User: The target is a bacterial MIP18 family-like domain-containing protein: MTDMVENTSVPSTDEPVKTEPNANSAIPQEELARLSDDIISALKTVYDPEIPADIYELGLIYKIDIEDDRSVKIEMTLTAPGCPVAGEMPGWVENAVSTVEGVSDVEVSMTFDPPWTPDRMSEEAQVAVGFY

The starting nanobody is: QVKLEESGGGLVQAGGSLRLSCAASGRTFSINWMGWFRQTPGKERELVAAITVKAGVPHYADSVKGRFTISRDNAKSTVYLQMNSLKPEDTAVYYCAAPLDGEFKYYWGPGTQVTVSS

Folding the sequences together gives this model.
Amino acid sequence: MTDMVENTSVPSTDEPVKTEPNANSAIPQEELARLSDDIISALKTVYDPEIPADIYELGLIYKIDIEDDRSVKIEMTLTAPGCPVAGEMPGWVENAVSTVEGVSDVEVSMTFDPPWTPDRMSEEAQVAVGFY
Amino acid sequence: QVKLEESGGGLVQAGGSLRLSCAASGRTFSINWMGWFRQTPGKERELVAAITVKAGVPHYADSVKGRFTISRDNAKSTVYLQMNSLKPEDTAVYYCAAPLDGEFKYYWGPGTQVTVSS
């Protein structure tokens, strides 16, 4: 049986929910998938200062873009806009993602549209905070 | 509406200590953080410290780290600022702040004067 992988998506059928590579991306598909997985793992090390769950499971990450030069642009929100404690999170995110091998630069931007709501939390996060 | 009332300000010698209190009353169920800002004449208000209500995670301005401690008593909707090793540059009006519902705006208390003399 030939494995032309002509559809080659990476064997793990696409994690379209994470990032969508540009159809013309210069980064090899396999490397892009690894970068995406490693970035998500780094984001899971960052916790909200009020809710005891990581920011990825909380649904605070709206967009992850991996550019051809391997710079990373992250669009994120906060559970409480205007909170001075939460205002540190973009720096925490930048630091965490910068540890990923192969990432050249990290740019974190904040958005509050749409506003975050608890419905954006994963099931795992809802269990962790006692929100079943 | 939320109302904030500070207390505990005063005159103290350099190296001394003061403890500020801020009591929140009214519709406090939506308050998820409280904090302290300070202002000297001719300058804008600057953050001093803030704390999250449920998790109790503090944040401090660099100028006060190691000298000031923020804490809270959720049963009374009250936040405290313990100020140790005070310096003349800590002289300011200290304001309590809490989130204004639905916006990047804050409720403010009337302020309490802290004066640190040499």
């Amino acid at each position: 049986m030939t494995d032309m992988v002509e559809n080659t998506s990476v064997p793990s059928t696409d994690e379209p929910v994470k990032t969508e590579p540009n159809a013309n991306s210069a980064i090899p598909q396999e490397e892009l998938a690894r970068l995406s997985d490693d970035i998500i793992s780094a984001l899971k090390t960052v916790y909200d200062p009020e809710i005891p769950a990581d920011i990825y499971e909380l649904g605070l990450i709206y967009k992850i873009d991996i550019e051809d030069d391997r710079s990373v642009k992250i669009e994120m929100t906060l559970t409480a806009p205007g909170c001075p404690v939460a205002g540190e999170m973009p720096g925490w995110v930048e630091n965490a993602v910068s540890t990923v091998e192969g990432v050249s630069d990290v740019e974190v931007s904040m958005t509050f549209d749409p506003p975050w709501t608890p419905d954006r939390m994963s099931e795992e996060a809802q269990v962790a905070v006692g929100f079943y | 509406q939320v109302k904030l009332e500070e207390s505990g300000g005063g005159l103290v010698q350099a190296g001394g200590s003061l403890r500020l209190s801020c009591a929140a009353s009214g519709r406090t169920f939506s308050i998820n953080w409280m904090g302290w800002f300070r202002q000297t004449p001719g300058k804008e208000r600057e953050l001093v410290a803030a704390i999250t209500v449920k998790a109790g995670v503090p944040h401090y301005a660099d100028s006060v780290k190691g000298r000031f401690t923020i804490s809270r008593d959720n049963a009374k909707s009250t936040v405290y600022l313990q100020m140790n090793s005070l310096k003349p540059e800590d002289t300011a009006v200290y304001y309590c702040a809490a989130p204004l519902d639905g916006e990047f705006k804050y409720y403010w208390g009337p302020g309490t004067q802290v004066t640190v003399s040499s």

Where do they meet?

Advisor: The structures and binding outcomes here are all computed predictions, not assay results. Numbering is sequential along each chain, not an antibody scheme.

In the binder's CDR2, Thr52, Lys54 and Ala55 hydrogen-bond to an acidic target loop around Pro49 and Glu50. Binder Trp33, Leu47 and Ala50 surround target Pro84, while binder Val57 and His59 cover target Val85. From CDR3, Phe104 and Tyr106 reach target Gly82.

User: Does changing binder Ala55 to Ile and Val57 to Ile tighten binding?

Advisor: No, predicted binding is about the same, so the parent sequence stays. Ile55 adds contact with target Pro49 and Pro52, but binder positions 52, 54 and 55 lose hydrogen bonds to target Glu50, perhaps cancelling the gain.

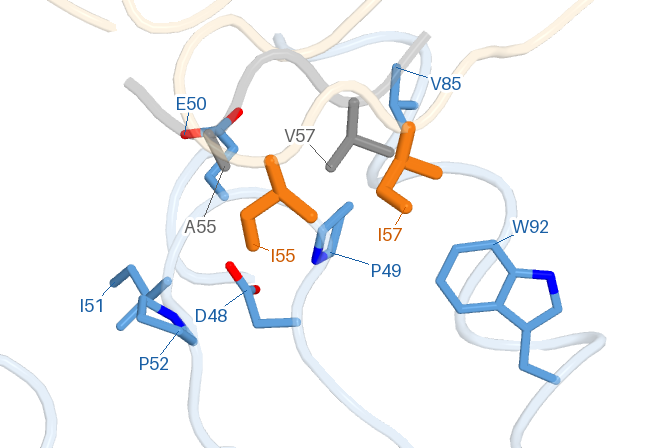
Ala55 to Ile and Val57 to Ile near target Pro49, Glu50 and Val85, with old side chains gray, new ones orange and target residues blue. In every panel, a dashed line is a polar contact in that particular model; the text follows the consensus of the predictions, so the two can differ.

User: I'm tempted to drop the variant with Ile51 to Arg, Lys54 to Arg and His59 to Arg. Would I miss a better binder?

Advisor: Yes, it is predicted to bind better and becomes the parent sequence. Arg59 forms a salt bridge with target Glu88 and hydrogen-bonds to the backbone of target Pro84. Binder positions 51 and 54 keep similar contacts, so Arg59 is a plausible contributor, though no change is isolated.

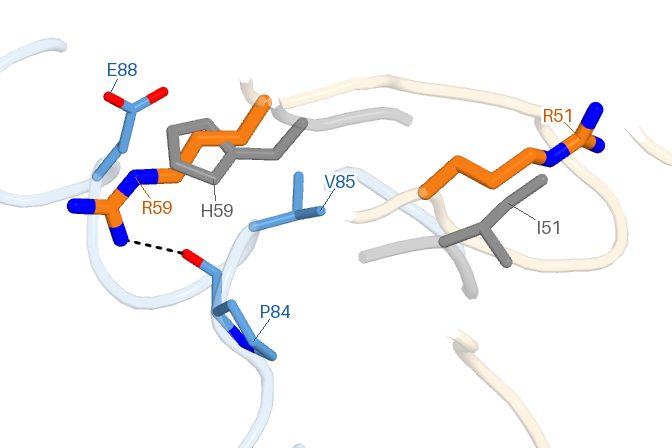
His59 to Arg and Ile51 to Arg, with target Pro84, Val85 and Glu88.

User: Is binding preserved with Ala50 to Gly, Arg51 to Lys and Tyr106 to His?

Advisor: No, predicted binding falls sharply, and no reliable complex emerges. Glycine removes the methyl group against target Pro84, and the shorter histidine may not reach the backbone of target Gly82.

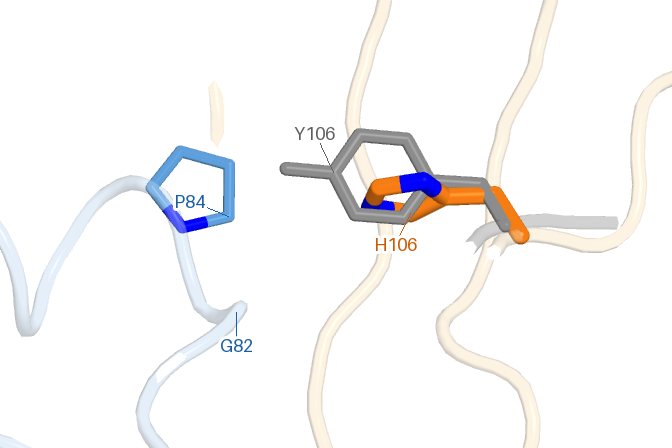
Tyr106 to His near target Gly82 and Pro84, overlaid on the parent's pose.

User: Does the variant with Ala55 to Arg and Phe104 to Gln bind more tightly than the parent sequence?

Advisor: Yes, far more tightly in the prediction, and both changes carry forward. Arg55 hydrogen-bonds to the backbone of target Asp48 and lies along target Pro49, Glu50 and Pro52. A long, positive side chain plausibly suits this acidic, proline-rich loop. Gln104 still touches target Pro81 but leaves Gly82, and its share of the gain is unknown.

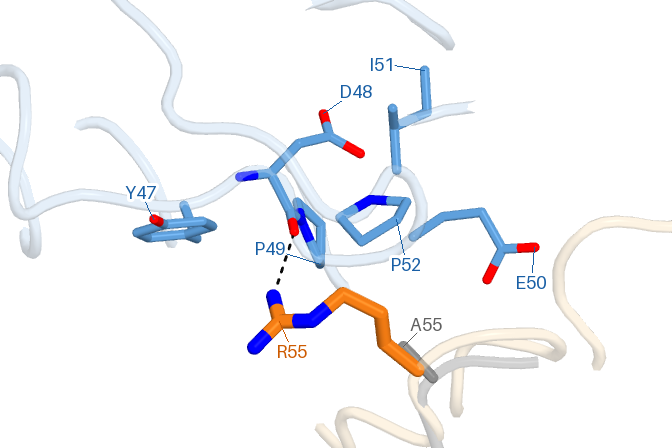
Ala55 to Arg beside target Tyr47 through Pro52.

User: Would skipping the variant with Arg55 to Asp, Val57 to Arg and Gln104 to Trp cost me a better binder?

Advisor: No, drop it; expected binding declines steeply, with no dependable placement. Asp55 may repel target Asp48 and Glu50, while Arg57 brings charge to a nonpolar patch at target Pro49 and Val85.

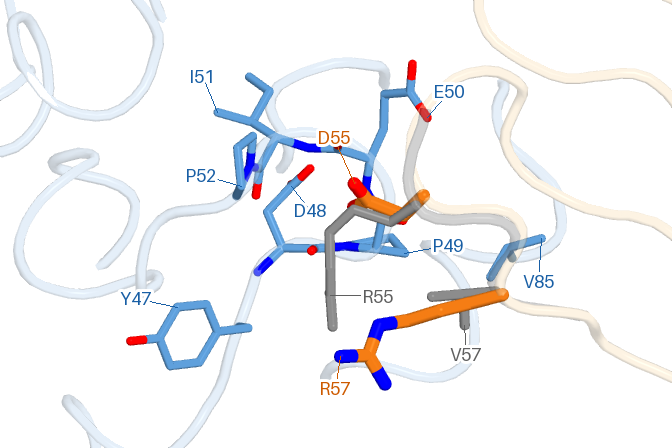
Arg55 to Asp and Val57 to Arg near target Asp48, Glu50 and Val85, on the parent's pose.

User: Does binding survive Asn32 to Tyr and Arg55 to Ile?

Advisor: It is greatly reduced in the model. Tyr32 adds contact with target Ala80 and Ile55 with target Ile51, but the bond to target Asp48 disappears, and binder Arg54 stops resting against target Glu50. Extra nonpolar contact apparently cannot compensate.

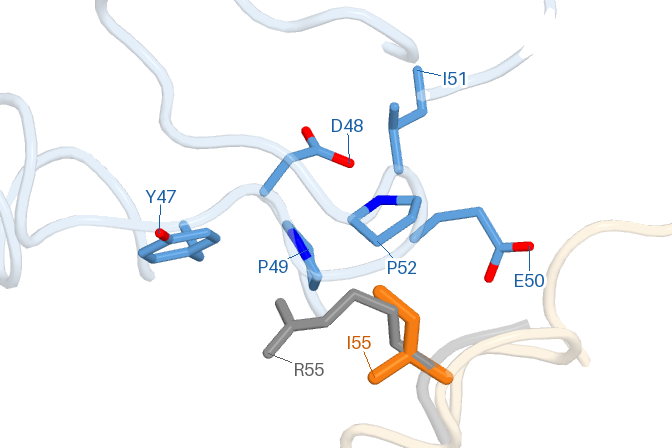
Arg55 to Ile beside target Asp48, Glu50 and Ile51.

User: Do Arg55 to Met and Pro58 to Met give a tighter binder?

Advisor: No, predicted binding is weaker. Met55 keeps arginine's packing, and its backbone bonds to target Glu50, but it lacks the charge and the bond to target Asp48. Met58 loses proline's slight contact with target Val85 and may loosen the backbone.

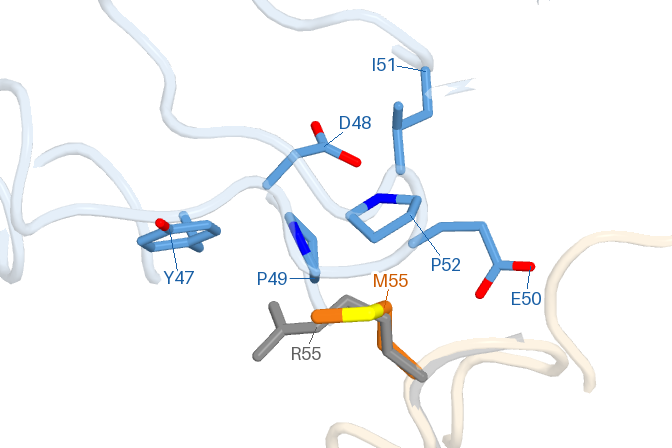
Arg55 to Met beside target Asp48, Pro49 and Glu50.

User: Would I lose a better binder by dropping the variant with Arg54 to Pro, Val57 to Met and Tyr106 to Arg?

Advisor: No, computed binding is far worse, and the arrangement is uncertain. Proline has no backbone NH, which could break the bond to target Glu50. Replacing Tyr106 also risks the bond to target Gly82.

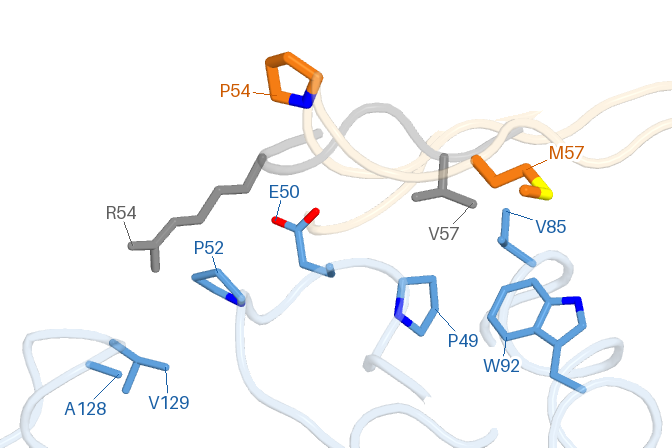
Val57 to Met and Arg54 to Pro near target Glu50 and Val85, on the parent's pose.

User: Is binding retained with Trp33 to Ile and Arg55 to Glu?

Advisor: No, it is predicted to drop heavily, without a trustworthy structure. Isoleucine removes the broad ring against target Cys83 and Pro84, and glutamate probably repels the acidic loop.

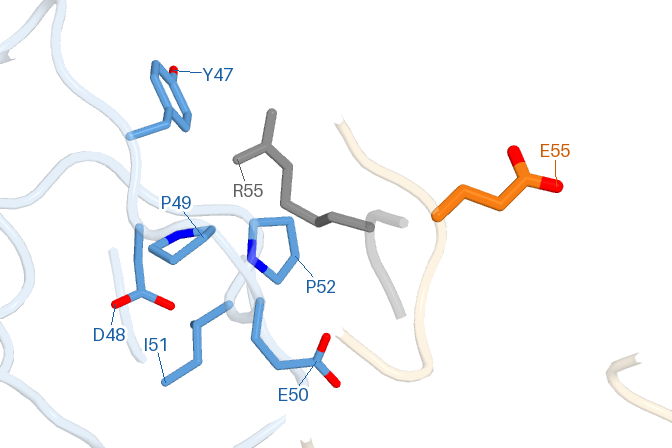
Arg55 to Glu near target Asp48 and Glu50, on the parent's pose.

User: Is binding tighter with Asn32 to Tyr and Trp33 to Leu?

Advisor: No, it is much weaker in the model, which cannot place the binder reliably. Leucine may cover target Cys83 and Pro84 poorly, but Tyr32 also appears in an earlier weakened variant and could share the blame.

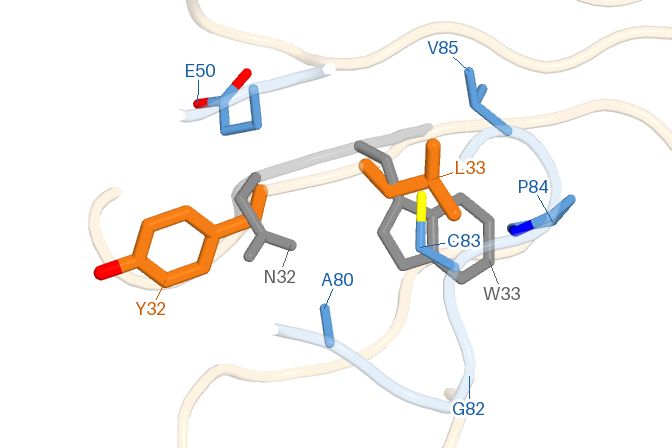
Asn32 to Tyr and Trp33 to Leu near target Glu50, Cys83 and Pro84, on the parent's pose.

User: If I omit the variant with Ala50 to Glu and Arg55 to Lys, do I miss an improvement?

Advisor: No, expected binding is far poorer, with no clear docking. Glutamate may crowd target Pro84 and bury a charge. Lysine stays positive but lacks arginine's flat, hydrogen-bonding tip; either change could matter.

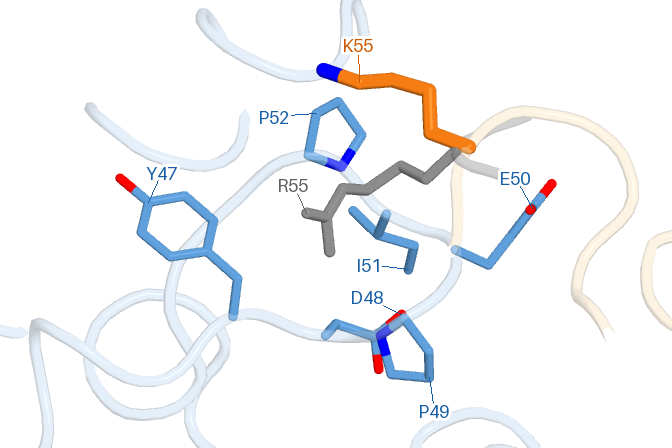
Arg55 to Lys near target Asp48 and Glu50, on the parent's pose.

User: Does binding hold up with Arg54 to Trp and Arg59 to Tyr?

Advisor: No, the predicted loss is large and the geometry unresolved. Bulky neutral rings replace positive charges beside target Glu50 and Glu88, probably weakening the attraction to both.

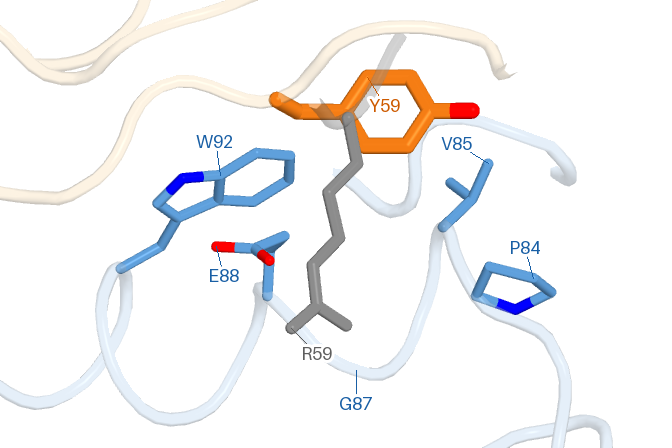
Arg59 to Tyr near target Pro84, Val85 and Glu88.

User: Do Arg55 to Asn and Arg59 to Phe strengthen binding?

Advisor: No, modelled binding is much weaker, with no convincing complex. Asparagine may be too short to reach target Asp48, and phenylalanine's ring cannot hydrogen-bond to the backbone of target Pro84.

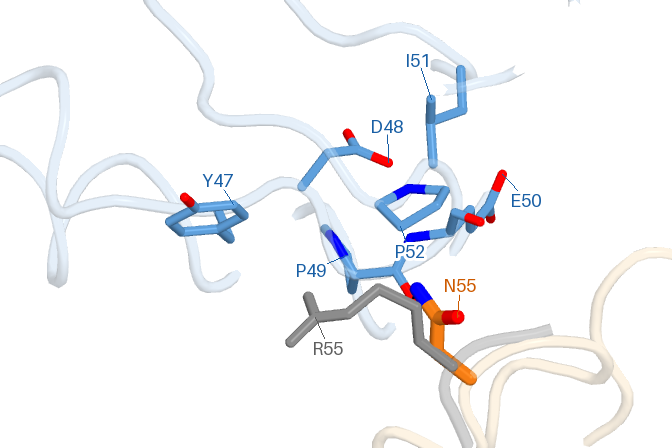
Arg55 to Asn beside target Tyr47 through Pro52.

User: I might leave out the variant with Trp33 to Tyr, Val53 to Tyr and Arg59 to Tyr. Would I overlook a better binder?

Advisor: No, predicted binding declines greatly, and its contacts are uncertain. Tyr33 offers target Cys83 a smaller ring, Tyr53 may crowd the loop at target Glu50, and Tyr59 removes the charge near target Glu88.

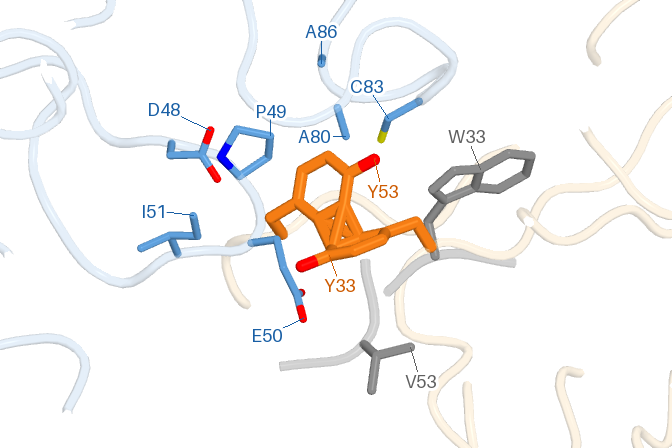
Trp33 to Tyr and Val53 to Tyr near target Glu50 and Cys83, on the parent's pose.

User: Is binding preserved with Thr52 to Lys and Arg54 to Ile?

Advisor: No, computed binding is severely reduced, without a settled pose. Compact Thr52 fits among target Pro49, Glu50 and Val85 and bonds to that proline's backbone, so lysine may be too long. Ile54 also removes a charge beside target Glu50.

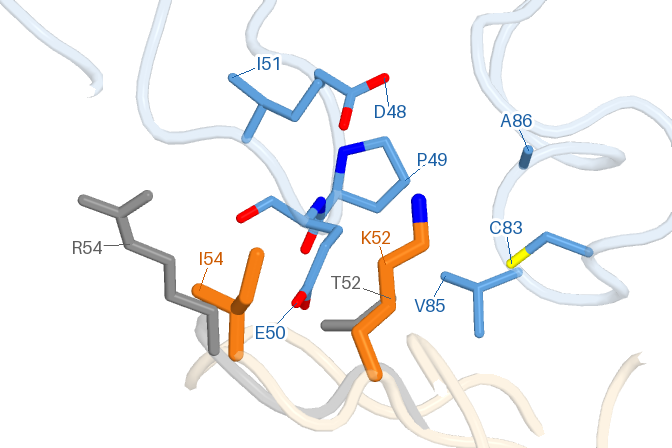
Thr52 to Lys and Arg54 to Ile near target Pro49, Glu50 and Val85, on the parent's pose.

User: Does the variant with Asn32 to Trp and Val57 to Ile bind more tightly?

Advisor: No, less tightly, according to the prediction. Both positions keep their contacts, while Trp32 adds target Ala80 and Ile57 adds target Trp92. The contacts do not explain the decline.

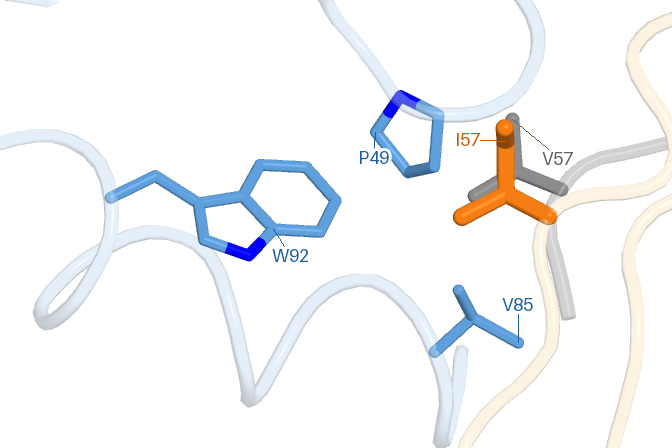
Val57 to Ile near target Pro49, Val85 and Trp92.

User: Would discarding the variant with Arg55 to Phe and Arg59 to Lys mean missing a better binder?

Advisor: No, expected binding is far worse. Phe55 lies against the acidic loop and Lys59 forms a salt bridge with target Glu88, but the bonds to the target backbone at Asp48 and Pro84 are gone. This suggests the arginines supply more than bulk and charge.

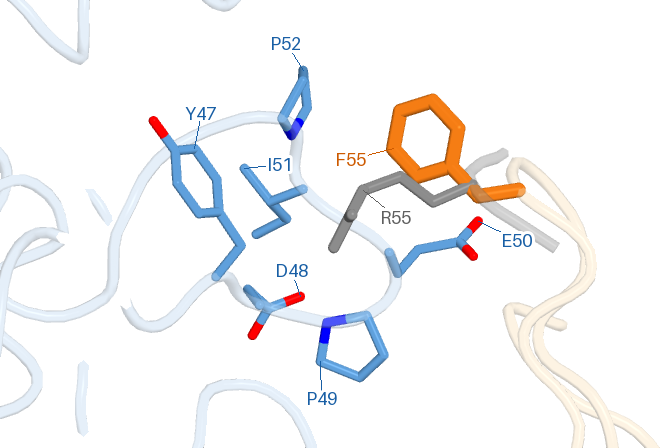
Arg55 to Phe beside target Glu50, Ile51 and Pro52.

User: Is binding maintained with Arg54 to Tyr, Arg55 to Ala and Arg59 to His?

Advisor: No, predicted binding falls steeply, leaving no credible placement. Binder positions 55 and 59 revert to their starting residues and 54 loses its charge, probably weakening the hold on both acidic patches.

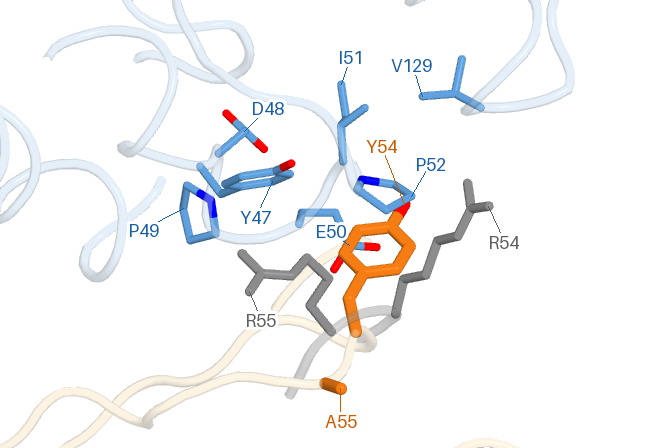
Arg54 to Tyr and Arg55 to Ala near target Asp48, Glu50 and Pro52, on the parent's pose.

User: Which design is best overall?

Advisor: The one carrying Ile51 to Arg, Lys54 to Arg, Ala55 to Arg, His59 to Arg and Phe104 to Gln: QVKLEESGGGLVQAGGSLRLSCAASGRTFSINWMGWFRQTPGKERELVAARTVRRGVPRYADSVKGRFTISRDNAKSTVYLQMNSLKPEDTAVYYCAAPLDGEQKYYWGPGTQVTVSS

It is predicted to bind far better than the start, with moderate confidence in its interface.

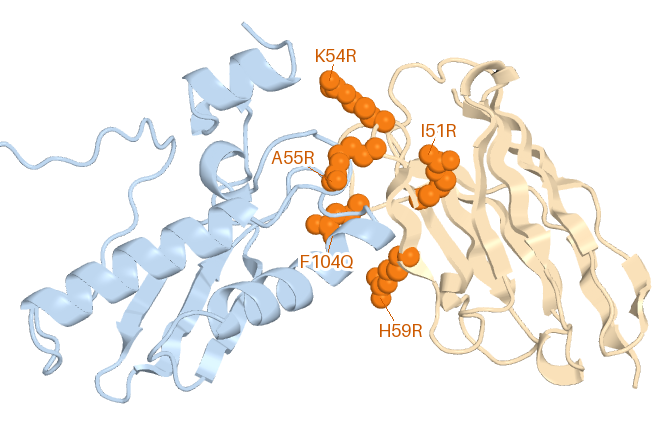
The final complex, target pale blue and binder pale orange, with changed side chains as orange spheres.

User: What does this target want from a binder?

Advisor: The predictions favor arginine at binder positions 54, 55 and 59, combining positive charge near target Asp48, Glu50 and Glu88 with packing and hydrogen bonds involving the backbone. They favor keeping compact Thr52 and Val57 against target Pro49 and Val85, a nonpolar cradle of binder Trp33, Phe37, Leu47 and Ala50 around target Pro84, and binder Tyr106 bonding to target Gly82.

They disfavor replacing those arginines, reversing the charge facing the acidic loop, shrinking Trp33, or putting large rings at binder position 32 or long charged side chains at 50 and 52. Every variant combines changes, so each single-position preference remains an inference.